A binder for this HEAT repeat domain-containing protein from a Clostridiaceae bacterium faces a mixed chemical problem. The site is largely helical, with greasy side chains lying among acids and bases, so covering the hydrophobic patches also means accommodating the charges beside them.

Target sequence: MFAVTVQKVEKWAQKKKINKLISKGLSSDNKEVRIAAISALGKCGDESAMHQLIGLLRDPDADIRCAVVEALGTMANPRSLEFVKQAMNNESDEKVREKAKWAVNQIREKIAKIEKE

Starting antibody Fv: VH: EVQLQESGPSLVKPSQTLSLTCSVTGDSITNYFWSWIRKFPGNKLEYMGYILPNGTTNYHPSLKSRISITRDTSKNQYYLQLNSVTTEDTATYYCASGFPDVWGAGTTVTVSS VL: DIVLTQSPATLSVTPGDSVSLSCRASQSVGILLHWYQQKSHESPRLLIKYAKKLESGIPSRFSGSGSGTDFTLSINSVETEDFGMYFCQQSSTFPFTFGGGTKLEIK

The two are predicted to dock like this:
């Protein structure tokens, strides 16, 4: 069995291997690998990626929560807004709360852009 | 392609617990969040609640005291439990993916003596 | 809870007619308003996301418009397979809520 590395996650991201990012990146015991996968999923825009990221908003590790809100803000899928707002309002970690506030603003900007189209 | 199928009793007596199963095929239930929605006589739809990929839940406030949504990832199933039912809980119950996007076939449950 | 009010409750039309269905929200939902179709003996089907984005496989005769509190689903030249129930749904604020529906029926 070969360990999943950040380099493998970056390769999967470049090749748009969403299923491997989810099944092998997010499930890794290695925190750096998980964060890399979260970041990659935020850039892909896939609905299944959004569902996975929403499910990680209450992760016990503040570094993971911070990566997740950043990924959702990067993705800016309008359907994630309520979940990121709830995360922001319930977050105890100051750095995570500030990143969640940034993410809410990114999603709102995307919504405003869609309204003008 | 994700498919959902509800199963459970079609008749439940008042004050009992309504228990339904959603069997999911075509994907792992750990890949999405899943919901229960019901349609009352007269075509009113109610989003009852959801379960996230990590197993945590959120429920409609009017149901919070009597609803439970759970899952068994080894069976690729998730469940609805609604306690202390009355005739007002008579409805067609749907399991669904997410917001929803994909709906099950629906199962009609009558609450009657 | 955000209340969605659909009107009219019933639309009776002849195939080939063009129709508009209204959905009004009790407070702003931005663009987080979606449309579903439910035909007799079928499950609901998602037609439109984000007020105006047509789902893959939905005929181009369907279109959506609006933002904030006032939304419209339009069907240009109704076909016989279009008859059934139409629901709007908001995902802006939990609990997510549905409108009461509009029944599109043959005249």
């Amino acid at each position: 069995m070969f360990a999943v590395t950040v380099q493998k996650v970056e390769k999967w991201a470049q090749k748009k291997k969403i299923n491997k990012l989810i099944s092998k990146g997010l499930s890794s015991d290695n925190k750096e690998v998980r964060i890399a996968a979260i970041s990659a999923l935020g850039k892909c825009g896939d609905e299944s990626a959004m569902h996975q990221l929403i499910g990680l908003l209450r992760d016990p590790d503040a570094d993971i929560r911070c990566a997740v809100v950043e990924a959702l803000g990067t993705m800016a899928n309008p359907r994630s807004l309520e979940f990121v707002k709830q995360a922001m309002n319930n977050e105890s970690d100051e750095k995570v709360r500030e990143k969640a506030k940034w993410a809410v603003n990114q999603i709102r900007e995307k919504i405003a852009k869609i309204e003008k189209e | 392609e994700v498919q959902l199928q509800e199963s459970g009793p079609s008749l439940v007596k008042p004050s009992q617990t309504l228990s339904l199963t959603c069997s999911v095929t075509g994907d792992s239930i750990t890949n999405y969040f899943w919901s229960w929605i019901r349609k009352f006589p007269g075509n009113k739809l109610e989003y009852m609640g959801y379960i996230l990929p990590n197993g945590t839940t959120n429920y409609h406030p009017s149901l919070k005291s009597r609803i439970s949504i759970t899952r068994d990832t080894s069976k690729n199933q998730y469940y609805l439990q609604l306690n202390s039912v009355t005739t007002e809980d008579t409805a067609t119950y749907y399991c669904a993916s997410g917001f929803p996007d994909v709906w099950g076939a629906g199962t009609t449950v009558t609450v009657s003596s | 809870d955000i209340v969605l009010t659909q009107s009219p409750a019933t639309l009776s039309v002849t195939p080939g007619d063009s129709v508009s269905l209204s959905c009004r929200a009790s407070q702003s939902v931005g663009i987080l308003l979606h449309w579903y179709q439910q035909k007799s003996h079928e499950s609901p089907r998602l037609l439109i996301k984000y007020a105006k984005k047509l789902e893959s496989g939905i005929p181009s005769r369907f279109s959506g418009s609006g933002s904030g509190t006032d939304f419209t689903l339009s069907i240009n030249s109704v076909e016989t397979e279009d008859f059934g129930m139409y629901f709007c749904q908001q995902s802006s604020t939990f609990p997510f809520t549905f409108g009461g529906g509009t029944k599109l029926e043959i005249k």

Residues are numbered sequentially along each chain, not by an antibody scheme. All structures and outcomes here were computed, and real binding may differ. Each round modified the parent, the best design up to that point.

## Round 1: Heavy 32 and 98, light 91

Following heavy Y32F, heavy G98Y and light S91D, the complex showed impaired predicted binding. Heavy F32 kept the tyrosine's contacts, and light D91 formed a salt bridge with target R79. Heavy Y98 reached target F83, but heavy Y50 and F99 lost contact with it, suggesting that the new ring displaced existing packing. The parent stayed.

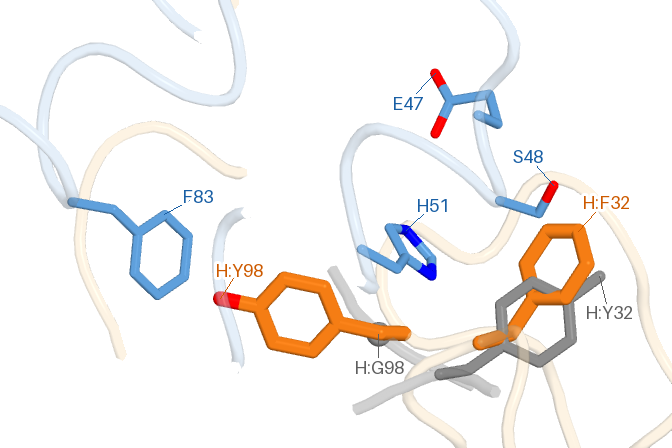
Heavy Y32F and G98Y near target E47, S48, H51 and F83, with old side chains gray, new ones orange and target residues blue. These views use one predicted model apiece and draw its polar contacts as dashes; a bond that most other predictions lack is treated as absent in the text.

## Round 2: Heavy 53

The heavy P53V variant gained predicted affinity and became the parent. In CDR-H2, proline had rested against target G55, whereas valine lay against target H51 and Q52. Those side chains probably offered more surface to pack against than a glycine could.

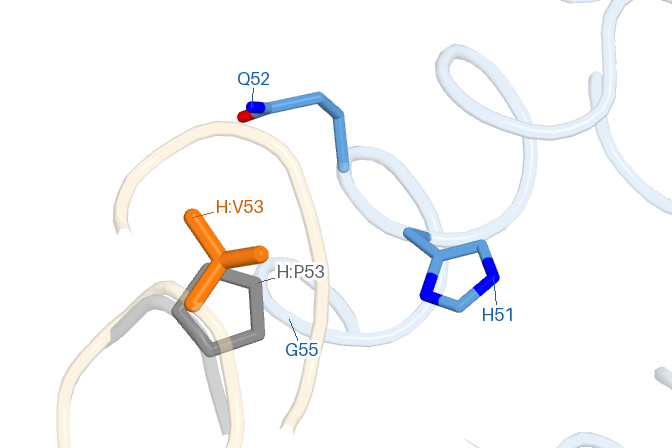
Heavy P53V with target H51, Q52 and G55.

## Round 3: Light 52

The light K52R variant's predicted affinity was roughly maintained. Both bases hydrogen-bonded to the backbone of target I114 and E117, so either donor seemed to suit this spot. Lysine was retained.

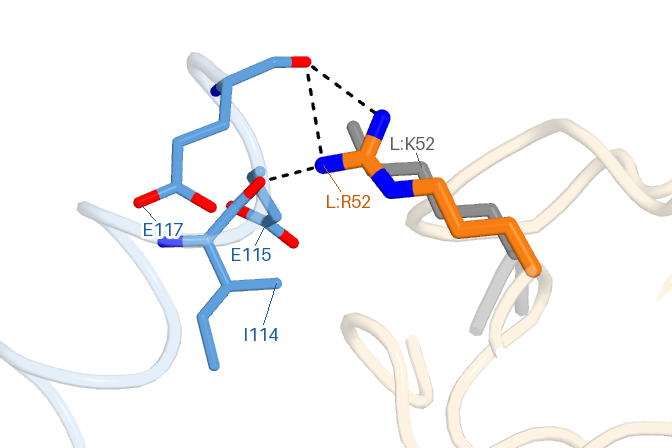
Light K52R beside target I114, E115 and E117.

## Round 4: Heavy 98, light 31 and 96

With heavy G98Y, light I31W and light F96L, predicted binding weakened sharply. Light I31 had nestled against target I111, I114 and E115, and light F96 against target F83. The variant could not be placed reliably on the target, so crowding by the larger rings is only a guess. It was discarded.

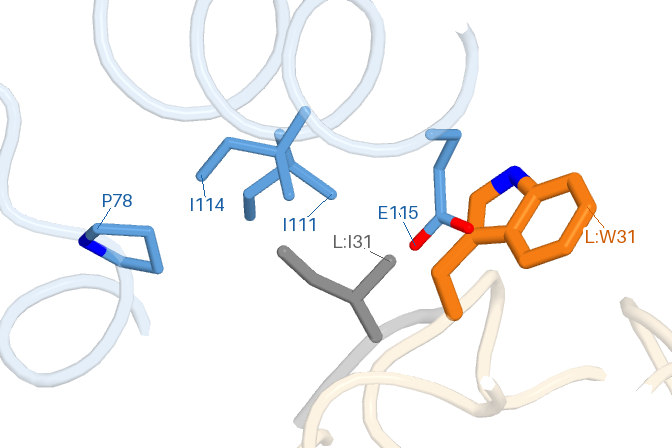
Light I31W with target P78, I111, I114 and E115.

## Round 5: Heavy 32 and 54, light 93

In the variant combining heavy Y32R, heavy N54D and light T93S, the modelled interaction was strengthened. Heavy R32 kept the contact with target H51 but lost target S48. Heavy D54 stayed against target G55 without asparagine's backbone hydrogen bond, and light 93 still only grazed target E82. Nearby, heavy T56 met target R58, while heavy V53 left target Q52. These shifts did not clearly explain the gain. All three substitutions were carried forward.

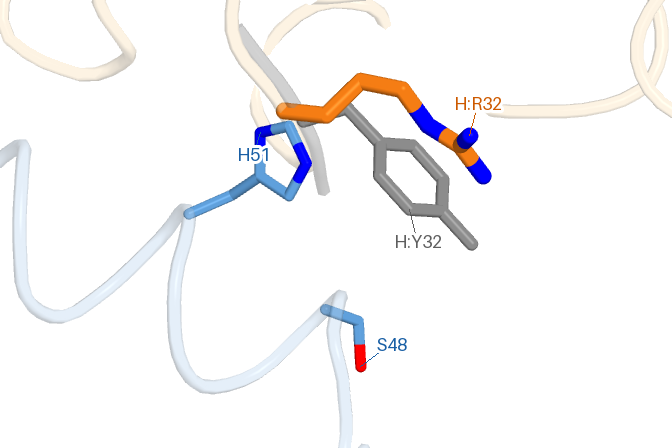
Heavy Y32R beside target S48 and H51.

## Round 6: Light 30

Following light G30L, the complex showed improved predicted binding, giving a new parent. Glycine had only brushed target E115, while leucine packed against target I111, although light I31 lost target P78. Hydrophobic contact may have helped, as may replacing a flexible glycine in CDR-L1.

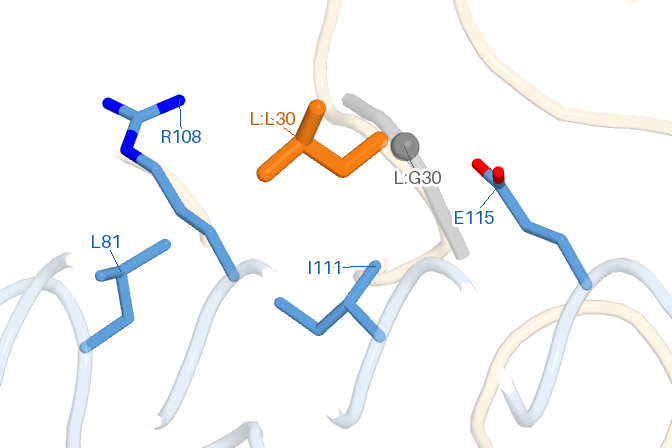
Light G30L with target L81, R108, I111 and E115.

## Round 7: Light 30, 32 and 93

The variant carrying light L30G, L32Q and S93Q lost much of its predicted affinity and was dropped. Light 30 gave up target I111. Light Q32 hydrogen-bonded to the backbone of target P78 but lost leucine's packing on target R79 and L81, while light Q93 remained peripheral. A polar bond apparently could not make up for the combined loss of nonpolar contact.

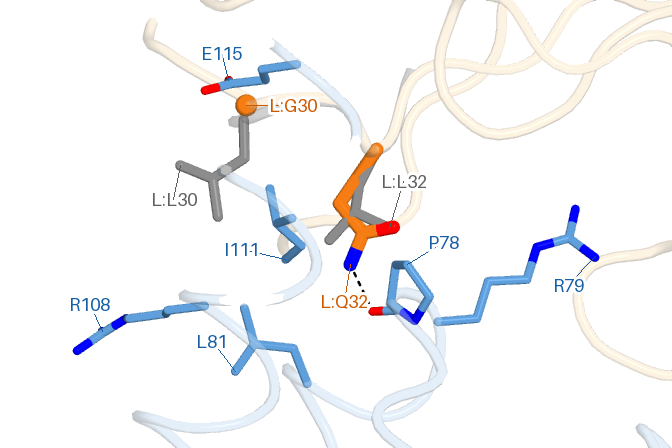
Light L32Q and L30G near target P78, R79, L81 and I111.

## Round 8: Heavy 31, 50 and 56

For the heavy N31R, Y50N and T56N variant, predicted affinity increased. Heavy N31 had hardly engaged the target in the parent, but the longer arginine hydrogen-bonded to target N19, lay against target I22 and made a backbone hydrogen bond to target Q52. Heavy N50 largely released target F83. Heavy N56 stayed against target R58, which gained a hydrogen bond from heavy N58. The added reach plausibly helped, though no substitution was isolated. This became the parent.

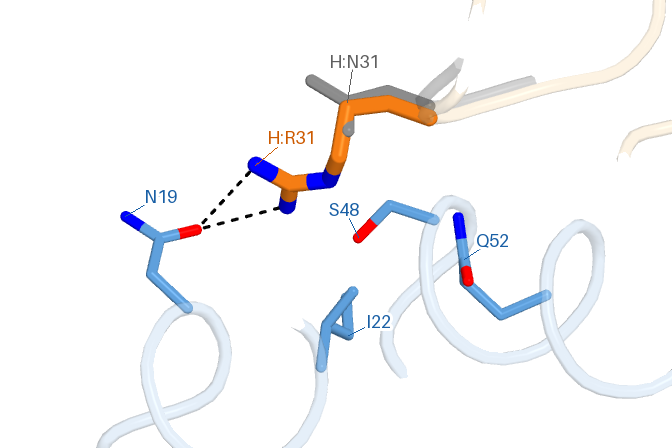
Heavy N31R with target N19, I22, S48 and Q52.

## Round 9: Heavy 31 and 101, light 92

With heavy R31I, heavy D101E and light S92H, predicted binding weakened. Heavy I31 kept the backbone bond to target Q52 but lost target N19 and I22. Heavy E101 traded the salt bridge with target R79 for a hydrogen bond to target H51, and light H92 contributed little contact. Either heavy-chain loss could have mattered, and none of the substitutions was kept.

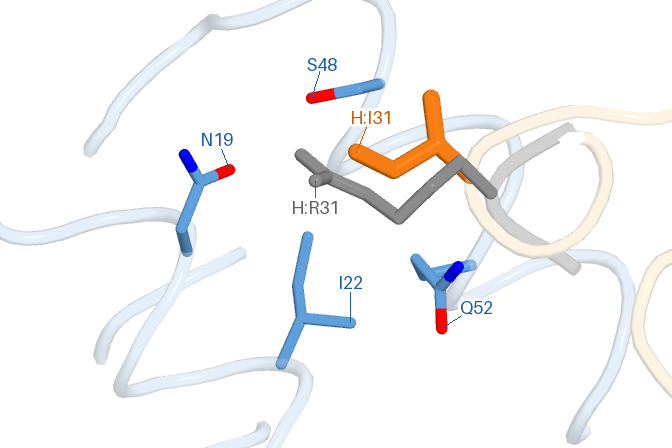
Heavy R31I near target N19, I22, S48 and Q52.

## Round 10: Heavy 99 and 101, light 91

In the variant with heavy F99I, heavy D101I and light S91T, the modelled interaction was greatly weakened. Heavy F99 had packed against target M50, R79 and F83, whereas isoleucine made only a backbone hydrogen bond to R79. Heavy I101 could not form aspartate's salt bridge, light K49 lost its own with target E47, and light T91 stayed marginal. Packing and charge pairing seemed to unravel together, and the parent stood.

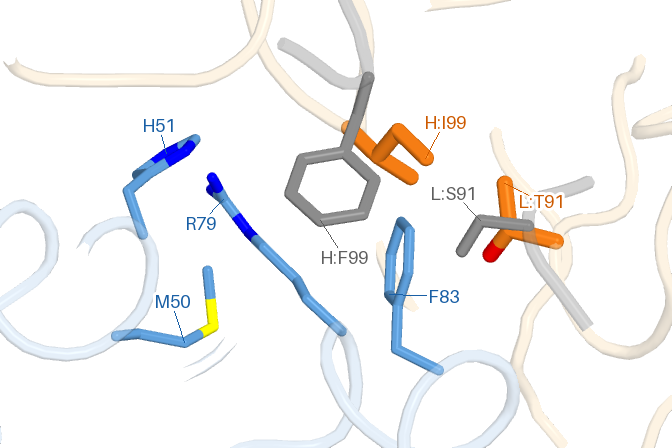
Heavy F99I and light S91T with target M50, H51, R79 and F83.

## Round 11: Light 30

Following light L30A, the complex showed essentially unchanged predicted binding. Alanine scarcely reached target I111, but light I31 regained target P78. The gain in round 6 may therefore have owed more to replacing glycine than to leucine's bulk. Leucine stayed.

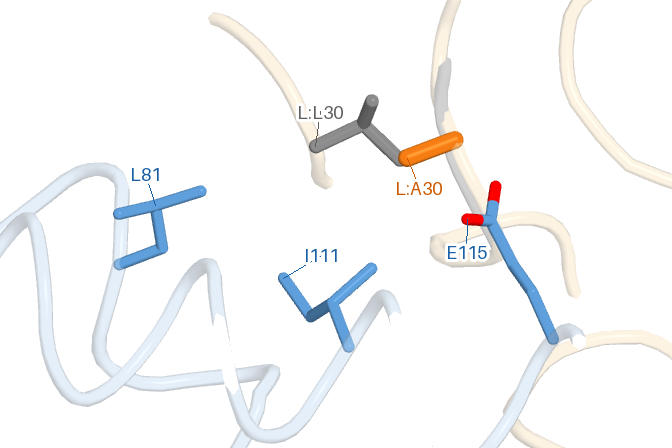
Light L30A beside target L81, I111 and E115.

## Round 12: Heavy 99

The heavy F99D variant lost predicted affinity and was set aside. Aspartate formed a salt bridge with target R79, but heavy D101 lost its bridge to that same residue. The new acid also sat near the like-charged target E47 and gave up the ring's packing on target M50 and F83. It probably sacrificed hydrophobic contact merely to relocate a charge pair.

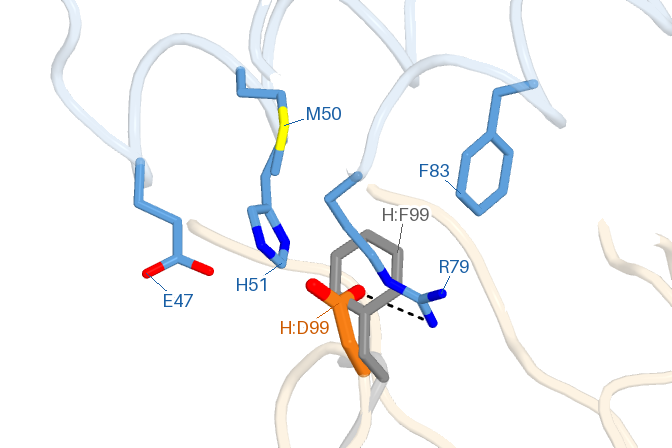
Heavy F99D with target E47, M50, H51, R79 and F83.

## Round 13: Heavy 31 and 53, light 91

For the variant with heavy R31N, heavy V53P and light S91A, predicted affinity decreased. Heavy N31 lost arginine's contacts with target N19, I22 and Q52, and proline shifted heavy 53 from target Q52 back to G55. Light 91 touched little either way. The result was consistent with rounds 2 and 8, and the parent was retained.

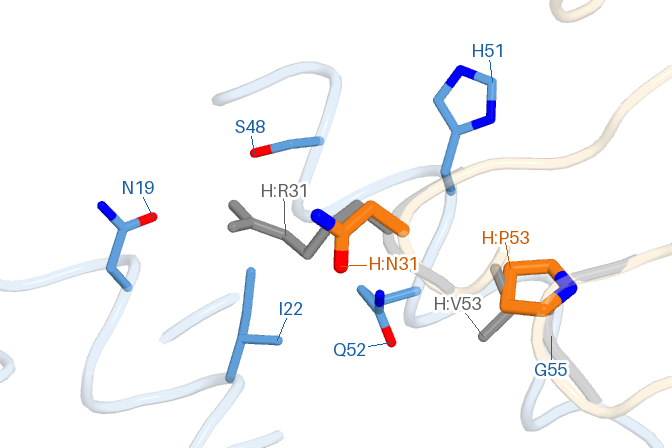
Heavy R31N and V53P near target N19, I22, Q52 and G55.

## Round 14: Light 93

With light S93T, predicted binding held steady, and serine stayed. Both residues only skimmed target E82. This tolerance suggested that the gain in round 5 came from the heavy chain.

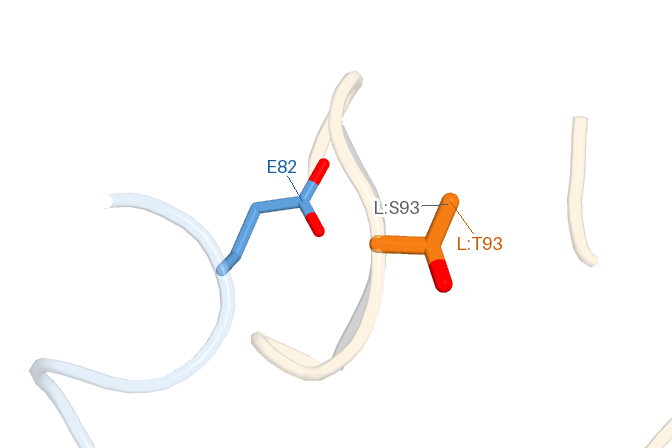
Light S93T beside target E82.

## Round 15: Heavy 57 and 99, light 50

In the variant with heavy T57W, heavy F99L and light Y50W, the modelled interaction was much weakened. Heavy 57, previously marginal, gained a backbone hydrogen bond to target R58. Heavy L99 kept target R79 and F83 but missed M50. Light W50 still covered target P78 and R79 but lost tyrosine's hydrogen bond to target N77. Both losses may have contributed, and the variant was dropped.

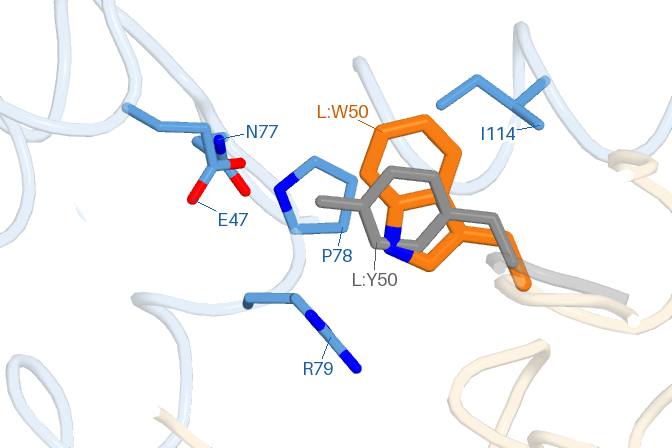
Light Y50W with target E47, N77, P78, R79 and I114.

## What the predictions favor

The best design was the one from round 8, predicted to bind far better than the start, with a confidently modelled interface. It carried heavy N31R, Y32R, Y50N, P53V, N54D and T56N, plus light G30L and T93S.

Final design: VH: EVQLQESGPSLVKPSQTLSLTCSVTGDSITRRFWSWIRKFPGNKLEYMGNILVDGNTNYHPSLKSRISITRDTSKNQYYLQLNSVTTEDTATYYCASGFPDVWGAGTTVTVSS VL: DIVLTQSPATLSVTPGDSVSLSCRASQSVLILLHWYQQKSHESPRLLIKYAKKLESGIPSRFSGSGSGTDFTLSINSVETEDFGMYFCQQSSSFPFTFGGGTKLEIK

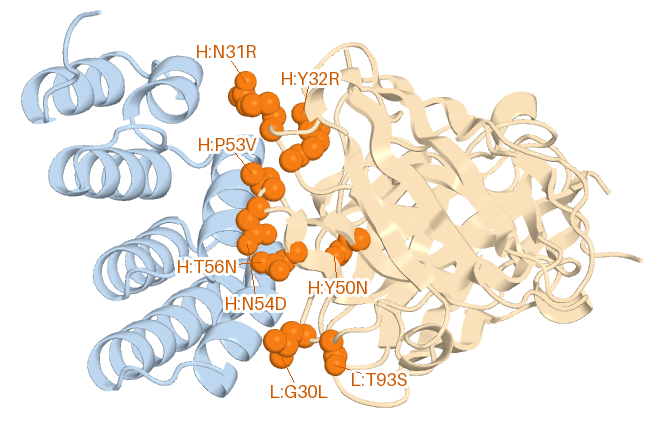
The final complex, with the target pale blue, the binder pale orange and side chains that differ from the start as orange spheres.

The predictions favor an aromatic center, with heavy F99 against target M50, R79 and F83, and heavy F33 and light F96 also covering F83. Beside it, they favor keeping the salt bridges from heavy D101 to target R79 and light K49 to target E47, and light Y50's hydrogen bond to target N77.

At the edges, they favor valine over proline at heavy 53, leucine or alanine over glycine at light 30, and either lysine or arginine at light 52. Evidence from combined substitutions also points to a long hydrogen-bond donor at heavy 31, reaching target N19, and aliphatic residues at light 31 and 32, facing target I111, I114, P78 and L81.

They argue against an acid at heavy 99 and, less directly, against tyrosine at heavy 98 or trading established nonpolar packing for a new polar bond.